A minibinder for a MerR-family transcriptional regulator

The target was a transcriptional regulator of the MerR family from Lactobacillaceae, or possibly one domain of it. The site was a mostly helical surface, interrupted by a short loop, where nonpolar side chains lay among acidic and amide groups. Every structure and outcome described here was predicted by computation, and none was measured.

Target sequence: MVNDSLITIGQLAKQSNLSIRTLRFYEDKGILSSIRDRNNNRLYDDNAQHWANFVKYLRDSGMGLNDIQHYHQLILQGDATVAERIAILENQKQIIHSEIKAKEEQIKQIDHKLSNYRSEKKGYL

Starting binder, 74 residues: SPMTYEEFRRRADALYLEMERELAAARESGGRNPSGETLEQIAARYHAEILRLAQQFARENPDSPLGRILARAR

Backbone model:
Amino acid sequence: MVNDSLITIGQLAKQSNLSIRTLRFYEDKGILSSIRDRNNNRLYDDNAQHWANFVKYLRDSGMGLNDIQHYHQLILQGDATVAERIAILENQKQIIHSEIKAKEEQIKQIDHKLSNYRSEKKGYL
Amino acid sequence: SPMTYEEFRRRADALYLEMERELAAARESGGRNPSGETLEQIAARYHAEILRLAQQFARENPDSPLGRILARAR
Repeated sequence: MVNDSLITIGQLAKQSNLSIRTLRFYEDKGILSSIRDRNNNRLYDDNAQHWANFVKYLRDSGMGLNDIQHYHQLILQGDATVAERIAILENQKQIIHSEIKAKEEQIKQIDHKLSNYRSEKKGYL
Repeated sequence: SPMTYEEFRRRADALYLEMERELAAARESGGRNPSGETLEQIAARYHAEILRLAQQFARENPDSPLGRILARAR
């Protein structure tokens, strides 16, 4: 409320690097919330702006739209759901860590193959 | 018996409140608790407990919204 700036859907699209169509779709799916002005234009407060940016990270990490919708509903319920939101994000971190470990293993397999080309086991593996 | 969502919420909120108190005390004491943990370490410890509690709820309630979300970690 204090220090909130309201921005338009076009300004939000620029800030978040999302299309206006995507932002409207998110609102239709209950993933994003706007305030309407007297002319029925969509406006977005600071919380919505931070959330729109964070949705990109959740999507990039593999979280489905239905799950993001649920997380947004928890946000709208306020401080009573902070612990649950922590659990969801910590779970997402575990998924990302598993993906990192898988990528590290892929590098090790490539390194193993490369070591065979140092003339120790020519042409094998 | 399976943990209800209400029980999960109460226990998870209690952990969060305890974390907030410990963080506040550590901030007043130079950024560490009596065990020497930093703010980041304190938060990580409580976040781990909250996650474990949520995972227990999810295992016991796989069809709940939270249960479905957490199943993706497997």

The binder met the site with three helices. In the first, Tyr5 and Phe8 lay against target Glu84, and Tyr16 against target Val82 and Ile86. The second presented His47, Ile50, Leu51 and Gln55 to the target stretch from Ala83 to Gln94. In the third, Leu66 and Ile69 covered target Ile88, Leu70 met target Asn91, and Arg72 paired with target Asp67. All replacements were made in the binder, each trial starting from and being compared with the incumbent, the best design up to that point.

Trial 1. The replacement p.Arg9Lys, in the first helix, left predicted affinity about level. Lysine preserved arginine's hydrogen bond to the backbone of target Ala80 and added a salt bridge to target Glu84. However, binder Asp13 came close to that same glutamate, and binder Tyr5, Ile50 and Pro65 each lost some packing. Gains and losses apparently cancelled, and the starting design remained the incumbent.

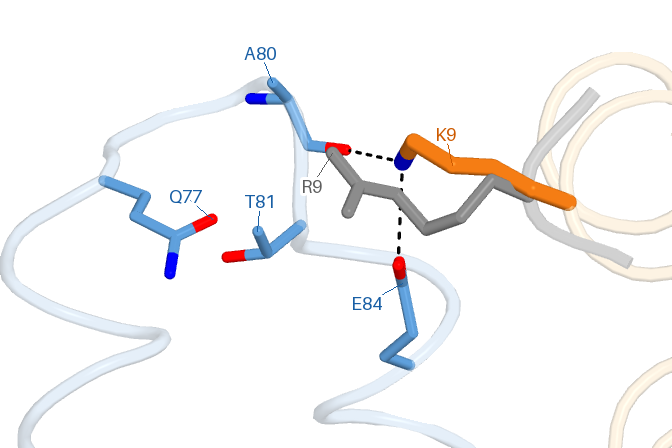
The replacement p.Arg9Lys near target Gln77, Ala80, Thr81 and Glu84, with the old side chain gray, the new one orange and target residues blue. The close-ups each come from a single predicted structure, whose polar contacts are dashed; some don't hold up in repeat predictions, and the text doesn't count them.

Trial 2. With p.His47Asp, in the second helix, predicted affinity was lower. Histidine had rested against target Ile86 and Glu90 and hydrogen-bonded to the latter. Aspartate still touched these residues, but lost the bond and placed a negative charge beside the glutamate. Repulsion in place of a hydrogen bond was the likely cost, and the replacement was dropped.

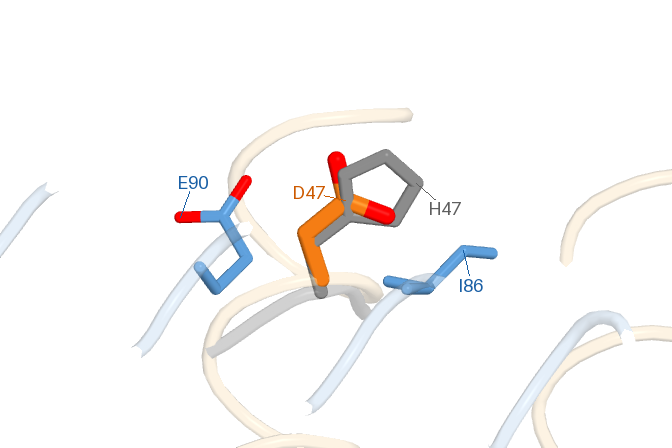
The replacement p.His47Asp beside target Ile86 and Glu90.

Trial 3. Predicted affinity was much lower after p.Leu70Tyr, in the third helix. Leucine had lain against target Asn91, whereas tyrosine settled on target Ala87 and Ile88. Binder Leu66 lost its packing on target Glu84 and Ile88, and binder Pro65 came away from target His70. The large ring seemed to make room for itself at its neighbours' expense, so leucine stayed.

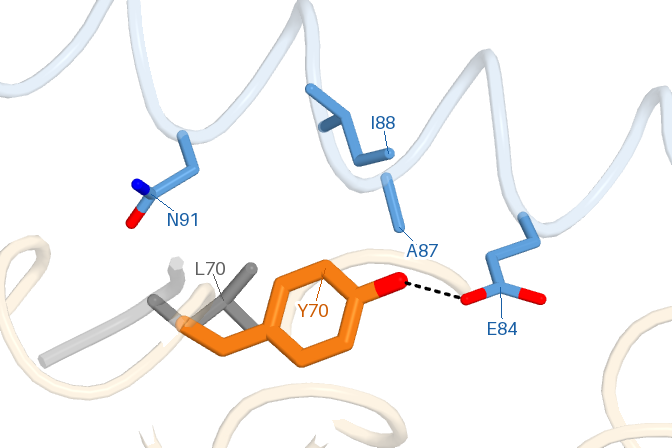
The replacement p.Leu70Tyr among target Glu84, Ala87, Ile88 and Asn91.

Trial 4. Introducing p.Ala12Trp into the first helix gave a far lower predicted affinity. Alanine had only grazed target Ala83, and with tryptophan the binder could not be placed reliably. A small residue with little contact may still occupy a tight space, and the indole probably did not fit. Alanine was retained.

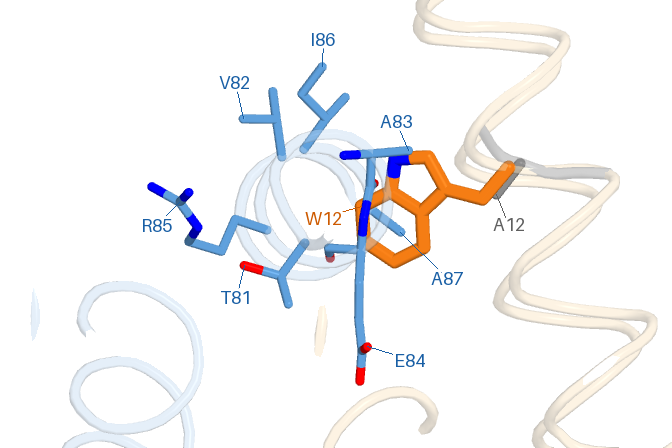
The replacement p.Ala12Trp, laid onto the earlier pose, near target Val82, Ala83, Glu84 and Ile86.

Trial 5. The combination of p.Asp13Ala, p.His47Gln and p.Leu70His had much lower predicted affinity and was discarded. No dependable binding geometry emerged. Asp13 had been marginal to the interface, but His47 had bonded to target Glu90 and Leu70 had covered target Asn91. Another ring at binder position 70 was a plausible liability, although the three effects could not be separated.

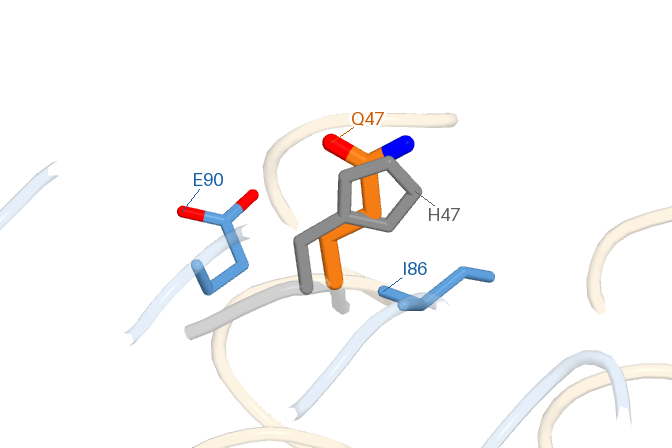
The replacement p.His47Gln with target Ile86 and Glu90.

Trial 6. On its own, p.Ile69Glu left predicted affinity far lower. This third-helix isoleucine had nestled against target Asp67, His70 and Ile88; the glutamate variant had no well-defined position on the target. A carboxylate would be poorly suited both to covering Ile88 and to sitting beside Asp67. The incumbent stood.

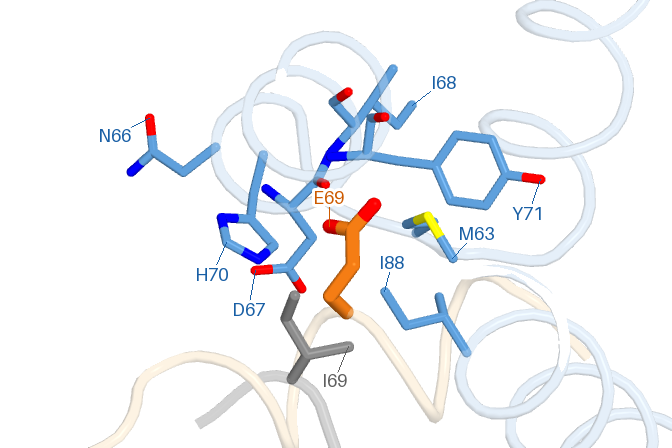
The replacement p.Ile69Glu, laid onto the earlier pose, near target Asp67, His70 and Ile88.

Trial 7. For p.Tyr16Leu, in the first helix, predicted affinity was essentially unchanged. Tyrosine had covered target Val82 and Ile86, while leucine covered Val82 and Ala83. This nonpolar patch appeared to accept an aliphatic side chain about as readily as a ring. Without a gain, tyrosine was kept.

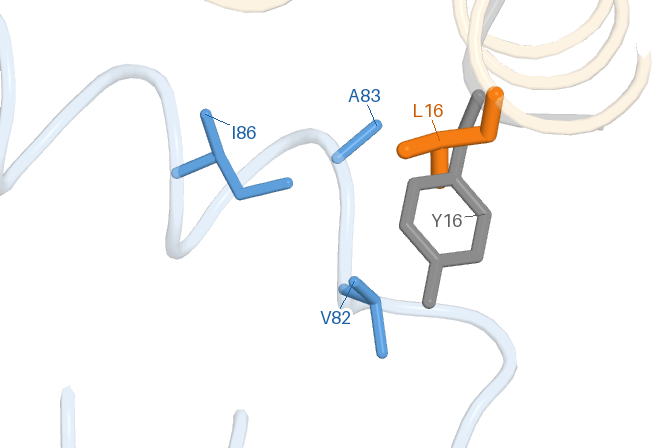
The replacement p.Tyr16Leu against target Val82, Ala83 and Ile86.

Trial 8. The replacement p.Asp13Asn, in the first helix, gave higher predicted affinity. Aspartate had merely brushed target Ala80 and Ala83, whereas asparagine hydrogen-bonded to the backbone of Ala80 in the target's loop. An amide of nearly the same size can donate a hydrogen bond, which a charged carboxylate cannot, and removing a negative charge near target Glu84 may also have helped. This design became the incumbent.

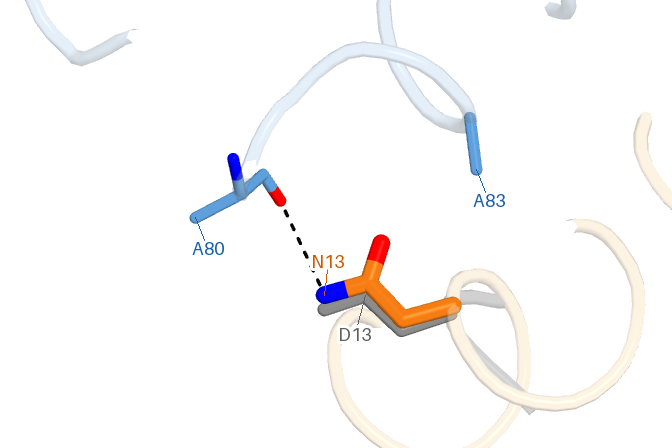
The replacement p.Asp13Asn beside target Ala80 and Ala83.

Trial 9. Together, p.Tyr16Phe, p.Leu66Glu and p.Ile69Ala made predicted affinity much lower, and the arrangement of the complex became uncertain. Leu66 and Ile69 had shared the cover of target Ile88, and Leu66 also adjoined target Glu84. Shortening one and making the other acidic seemed more damaging than removing the Tyr16 hydroxyl, though none was tested alone. The set was rejected.

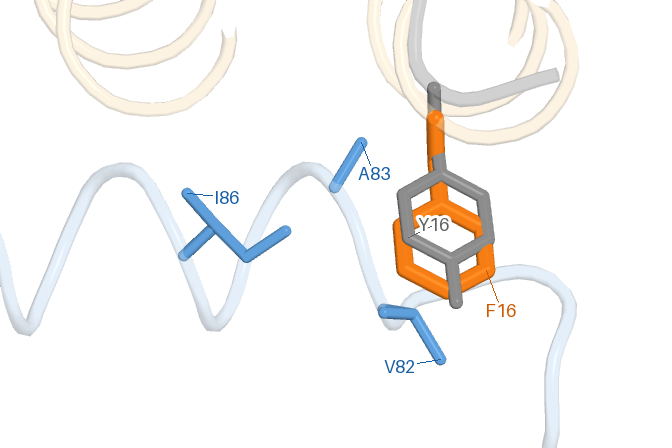
The replacement p.Tyr16Phe, laid onto the earlier pose, by target Val82, Ala83 and Ile86.

Trial 10. Predicted affinity was higher with p.Gln55Arg, p.Ile69Met and p.Ala73Gly. On the second helix, glutamine had hydrogen-bonded to target Gln94; the longer arginine reached Asn91 as well. Methionine preserved isoleucine's packing on target Asp67, His70 and Ile88. Ala73, in the binder's tail, had no persistent contact in the incumbent, and glycine only skimmed target Asn91 and Ile95. The arginine's wider bonding offered one explanation, but no replacement was isolated. All three passed into the new incumbent.

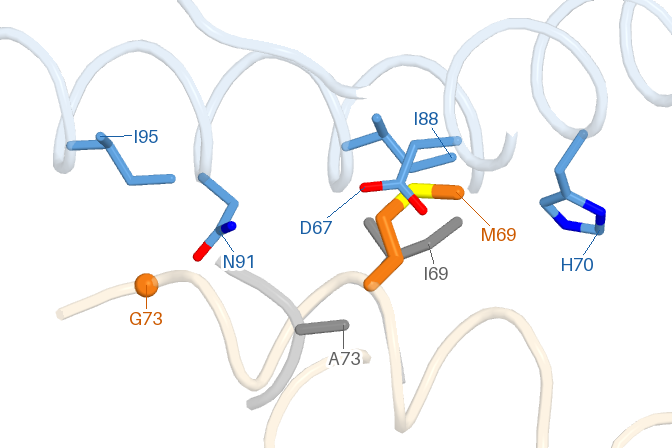
The replacements p.Ile69Met and p.Ala73Gly with target Asp67, His70, Ile88, Asn91 and Ile95.

Trial 11. A variant carrying p.His47Met, p.Leu51Trp and p.Met69Val had far lower predicted affinity. Met47 kept histidine's packing but lost its hydrogen bond to target Glu90. Trp51 spread beyond target Glu90 and Asn91 onto Ala87 and Gln94, while binder Arg55 lost its bonds to Asn91 and Gln94, perhaps crowded out. Val69 reached Ile88 but no longer Asp67 or His70 of the target. A new salt bridge from binder Arg9 to target Glu84 did not compensate, and the incumbent was retained.

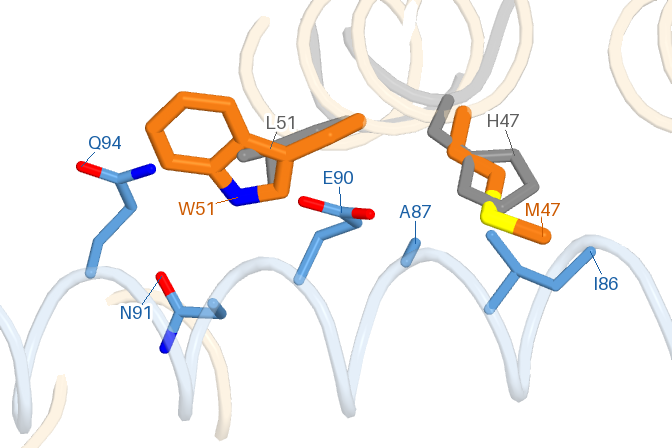
The replacements p.Leu51Trp and p.His47Met along target Ile86, Ala87, Glu90, Asn91 and Gln94.

Trial 12. After p.His47Gly, p.Met69Ala and p.Arg74Lys, predicted affinity was much lower and the binder had no credible placement. The terminal Arg74 had hardly met target Ile95 and Glu99, so the likelier causes were the truncations, which removed the side chains facing target Glu90 and Ile88. Glycine could also have loosened the second helix. Nothing was carried forward.

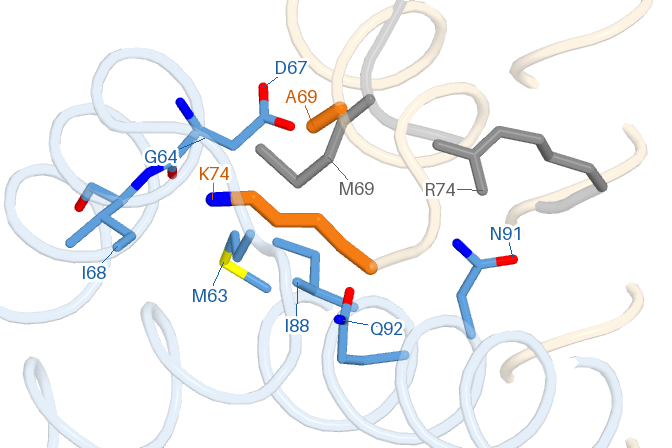
The replacements p.Met69Ala and p.Arg74Lys, laid onto the earlier pose, near target Asp67, Ile88 and Asn91.

Trial 13. Combining p.Phe8Ile, p.Leu66Ala and p.Gly73Glu gave far lower predicted affinity, with no trustworthy model of the complex. Phe8 and Leu66 had converged on target Glu84 from different helices, and Leu66 also touched target Ile88. Smaller side chains may have left a gap there, while the effect of a charge in the tail remained unknown. The incumbent was unchanged.

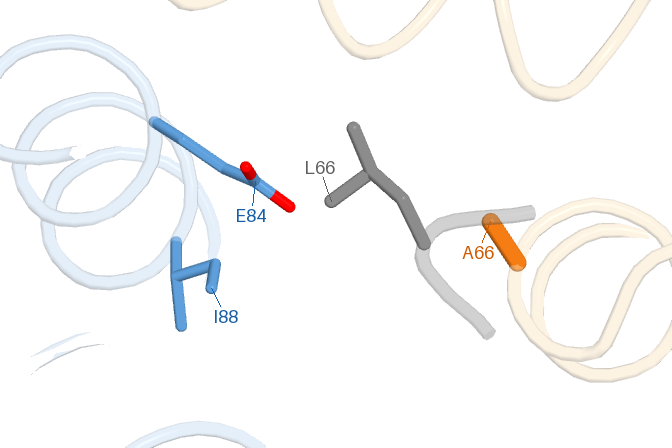
The replacement p.Leu66Ala, laid onto the earlier pose, facing target Glu84 and Ile88.

Trial 14. Predicted affinity was much lower for p.Asn13Asp, p.Leu66His and p.Leu70Phe. Restoring aspartate removed the bond to the backbone of target Ala80, and His66 gave up leucine's packing on target Glu84 and Ile88. Phe70 moved from target Asn91 to Ala87 and Ile88, as tyrosine had, suggesting that the ring itself was troublesome. Binder Arg72 also lost its salt bridge to target Asp67. New polar contacts from binder Arg9 and the Met69 backbone were insufficient, and the variant was set aside.

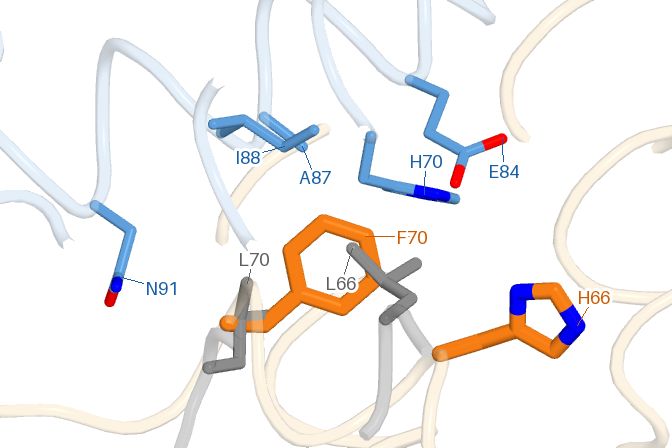
The replacements p.Leu70Phe and p.Leu66His among target His70, Glu84, Ala87, Ile88 and Asn91.

Trial 15. The set p.Tyr16Trp, p.Ile50Pro and p.Leu51Ile had far lower predicted affinity and no settled binding mode. Ile50 had covered target Ala83, Ile86 and Ala87, with Leu51 alongside on target Glu90 and Asn91. Proline lacks the backbone NH needed within a helix and may have distorted this central segment, although the other replacements could have contributed. None was adopted.

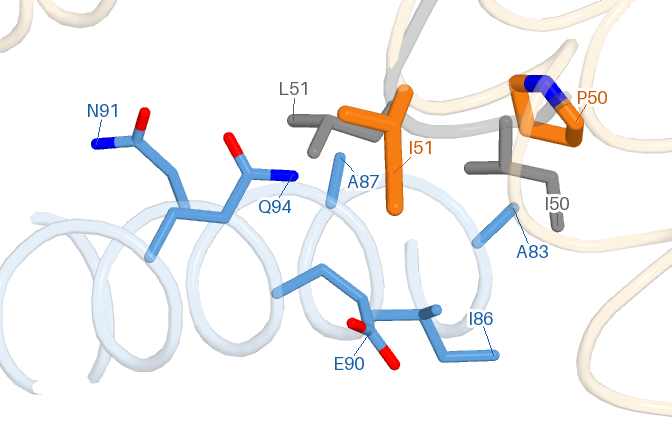
The replacements p.Leu51Ile and p.Ile50Pro, laid onto the earlier pose, near target Ala83, Ile86, Ala87, Glu90 and Asn91.

Trial 16. With p.Tyr5Asn, p.Arg9Met and p.Arg74Ser, predicted affinity was lower. Tyrosine had both packed against and hydrogen-bonded to target Glu84; the shorter asparagine made no lasting contact. Met9 gained packing on target Thr81, which arginine had only skimmed, and position 74 remained peripheral. The missing tyrosine was the most evident loss, though its share was uncertain. The incumbent stayed.

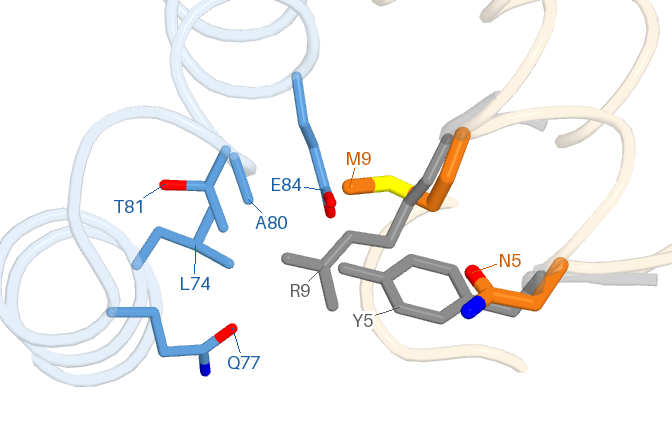
The replacements p.Arg9Met and p.Tyr5Asn near target Gln77, Ala80, Thr81 and Glu84.

Trial 17. The replacements p.His47Tyr, p.Ile50Met and p.Arg72Ser left predicted affinity roughly where it had been. Tyrosine reproduced histidine's packing on target Ile86 and Glu90 and its hydrogen bond to Glu90. Met50 shifted toward target Val82, and Ser72 gave up the salt bridge to target Asp67. Binder Asn13 lost its bond to target Ala80, while binder Tyr16 gained one to target Asp79. These exchanges seemed to balance, and the incumbent held.

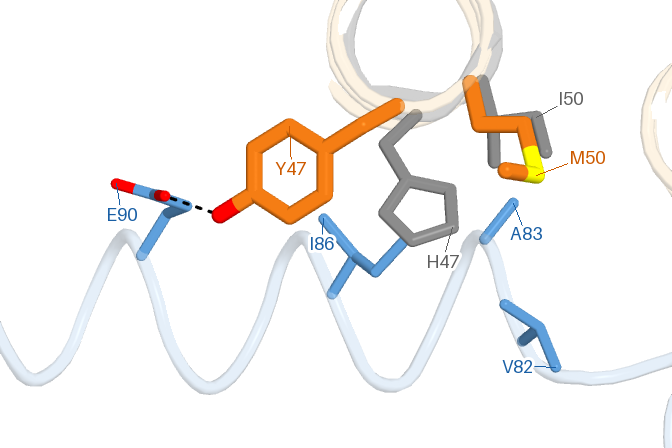
The replacements p.Ile50Met and p.His47Tyr, with the old binder laid onto the new pose, by target Val82, Ala83, Ile86 and Glu90.

Trial 18. Much lower predicted affinity followed p.His47Arg, p.Ile50Leu and p.Met69Arg, and the binder's position was unresolved. Arginines might have complemented target Glu90 and Asp67, but the residues they replaced had also packed on target Ile86 and Ile88. Burying a charge at position 69 was a possible cause, consistent with the glutamate result, but was not isolated here. The variant was dropped.

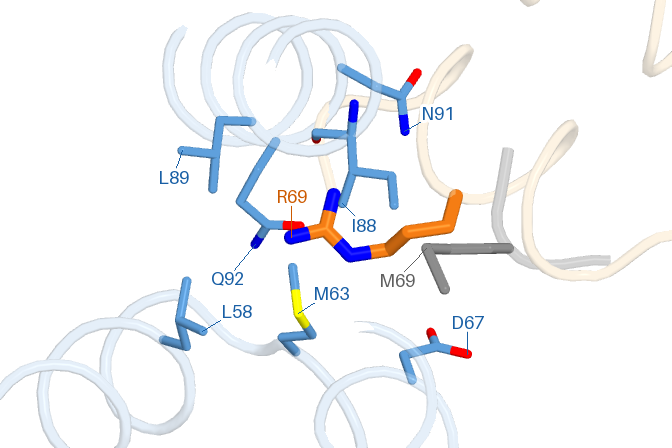
The replacement p.Met69Arg, laid onto the earlier pose, near target Met63, Asp67, Ile88 and Asn91.

Trial 19. For p.Thr4Ser, p.Tyr5Leu and p.His47Glu, predicted affinity was lower. Position 4 had no stable target contact with either residue. Leu5 scarcely reached target Glu84 and could not supply tyrosine's hydrogen bond. Glu47, like aspartate earlier, kept its packing but set a like charge beside target Glu90. Both changes probably outweighed a new salt bridge between binder Arg9 and target Glu84, and the incumbent remained.

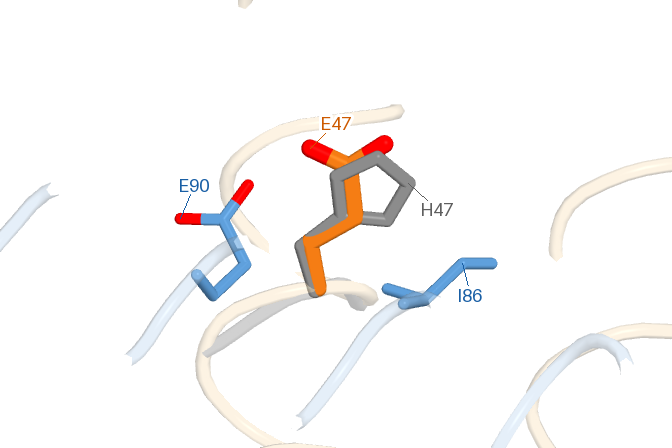
The replacement p.His47Glu beside target Ile86 and Glu90.

The best design was that of trial 10, carrying p.Asp13Asn, p.Gln55Arg, p.Ile69Met and p.Ala73Gly. Its interface was modelled with confidence, and its predicted affinity was much higher than that of the starting binder.

Final binder: SPMTYEEFRRRANALYLEMERELAAARESGGRNPSGETLEQIAARYHAEILRLARQFARENPDSPLGRMLARGR

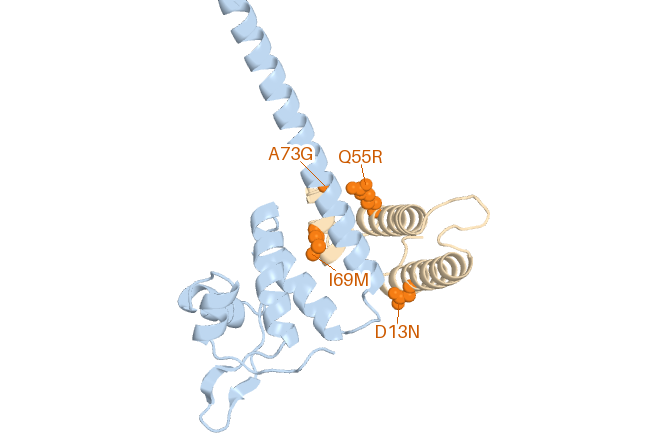
The whole final complex, with the target pale blue, the binder pale orange and side chains differing from the start as orange spheres.

The predictions favored a binder with closely fitted nonpolar side chains over the target's helical surface. Binder Leu66 and methionine or isoleucine at 69 covered target Ile88, with Leu70 alongside on target Asn91. Binder Ile50 and Leu51 spanned the target from Ala83 to Asn91, Phe8 rested on target Glu84, and either tyrosine or leucine at 16 suited target Val82.

Around this packing, the predictions favored hydrogen-bond donors: Tyr5 for target Glu84, Asn13 for the backbone of target Ala80, and histidine, or possibly tyrosine, at 47 for target Glu90. Arg55, reaching target Asn91 and Gln94, belonged to a favored combination, while the salt bridge from Arg72 to target Asp67 could be lost amid other changes at little predicted cost.

The clearest things to avoid, according to single replacements, were an acid at binder position 13, 47 or 69, tryptophan at 12 and tyrosine at 70. Combined replacements argued less directly against other rings at 70, small or polar residues at 66 and 69, proline at 50 and the loss of Tyr5.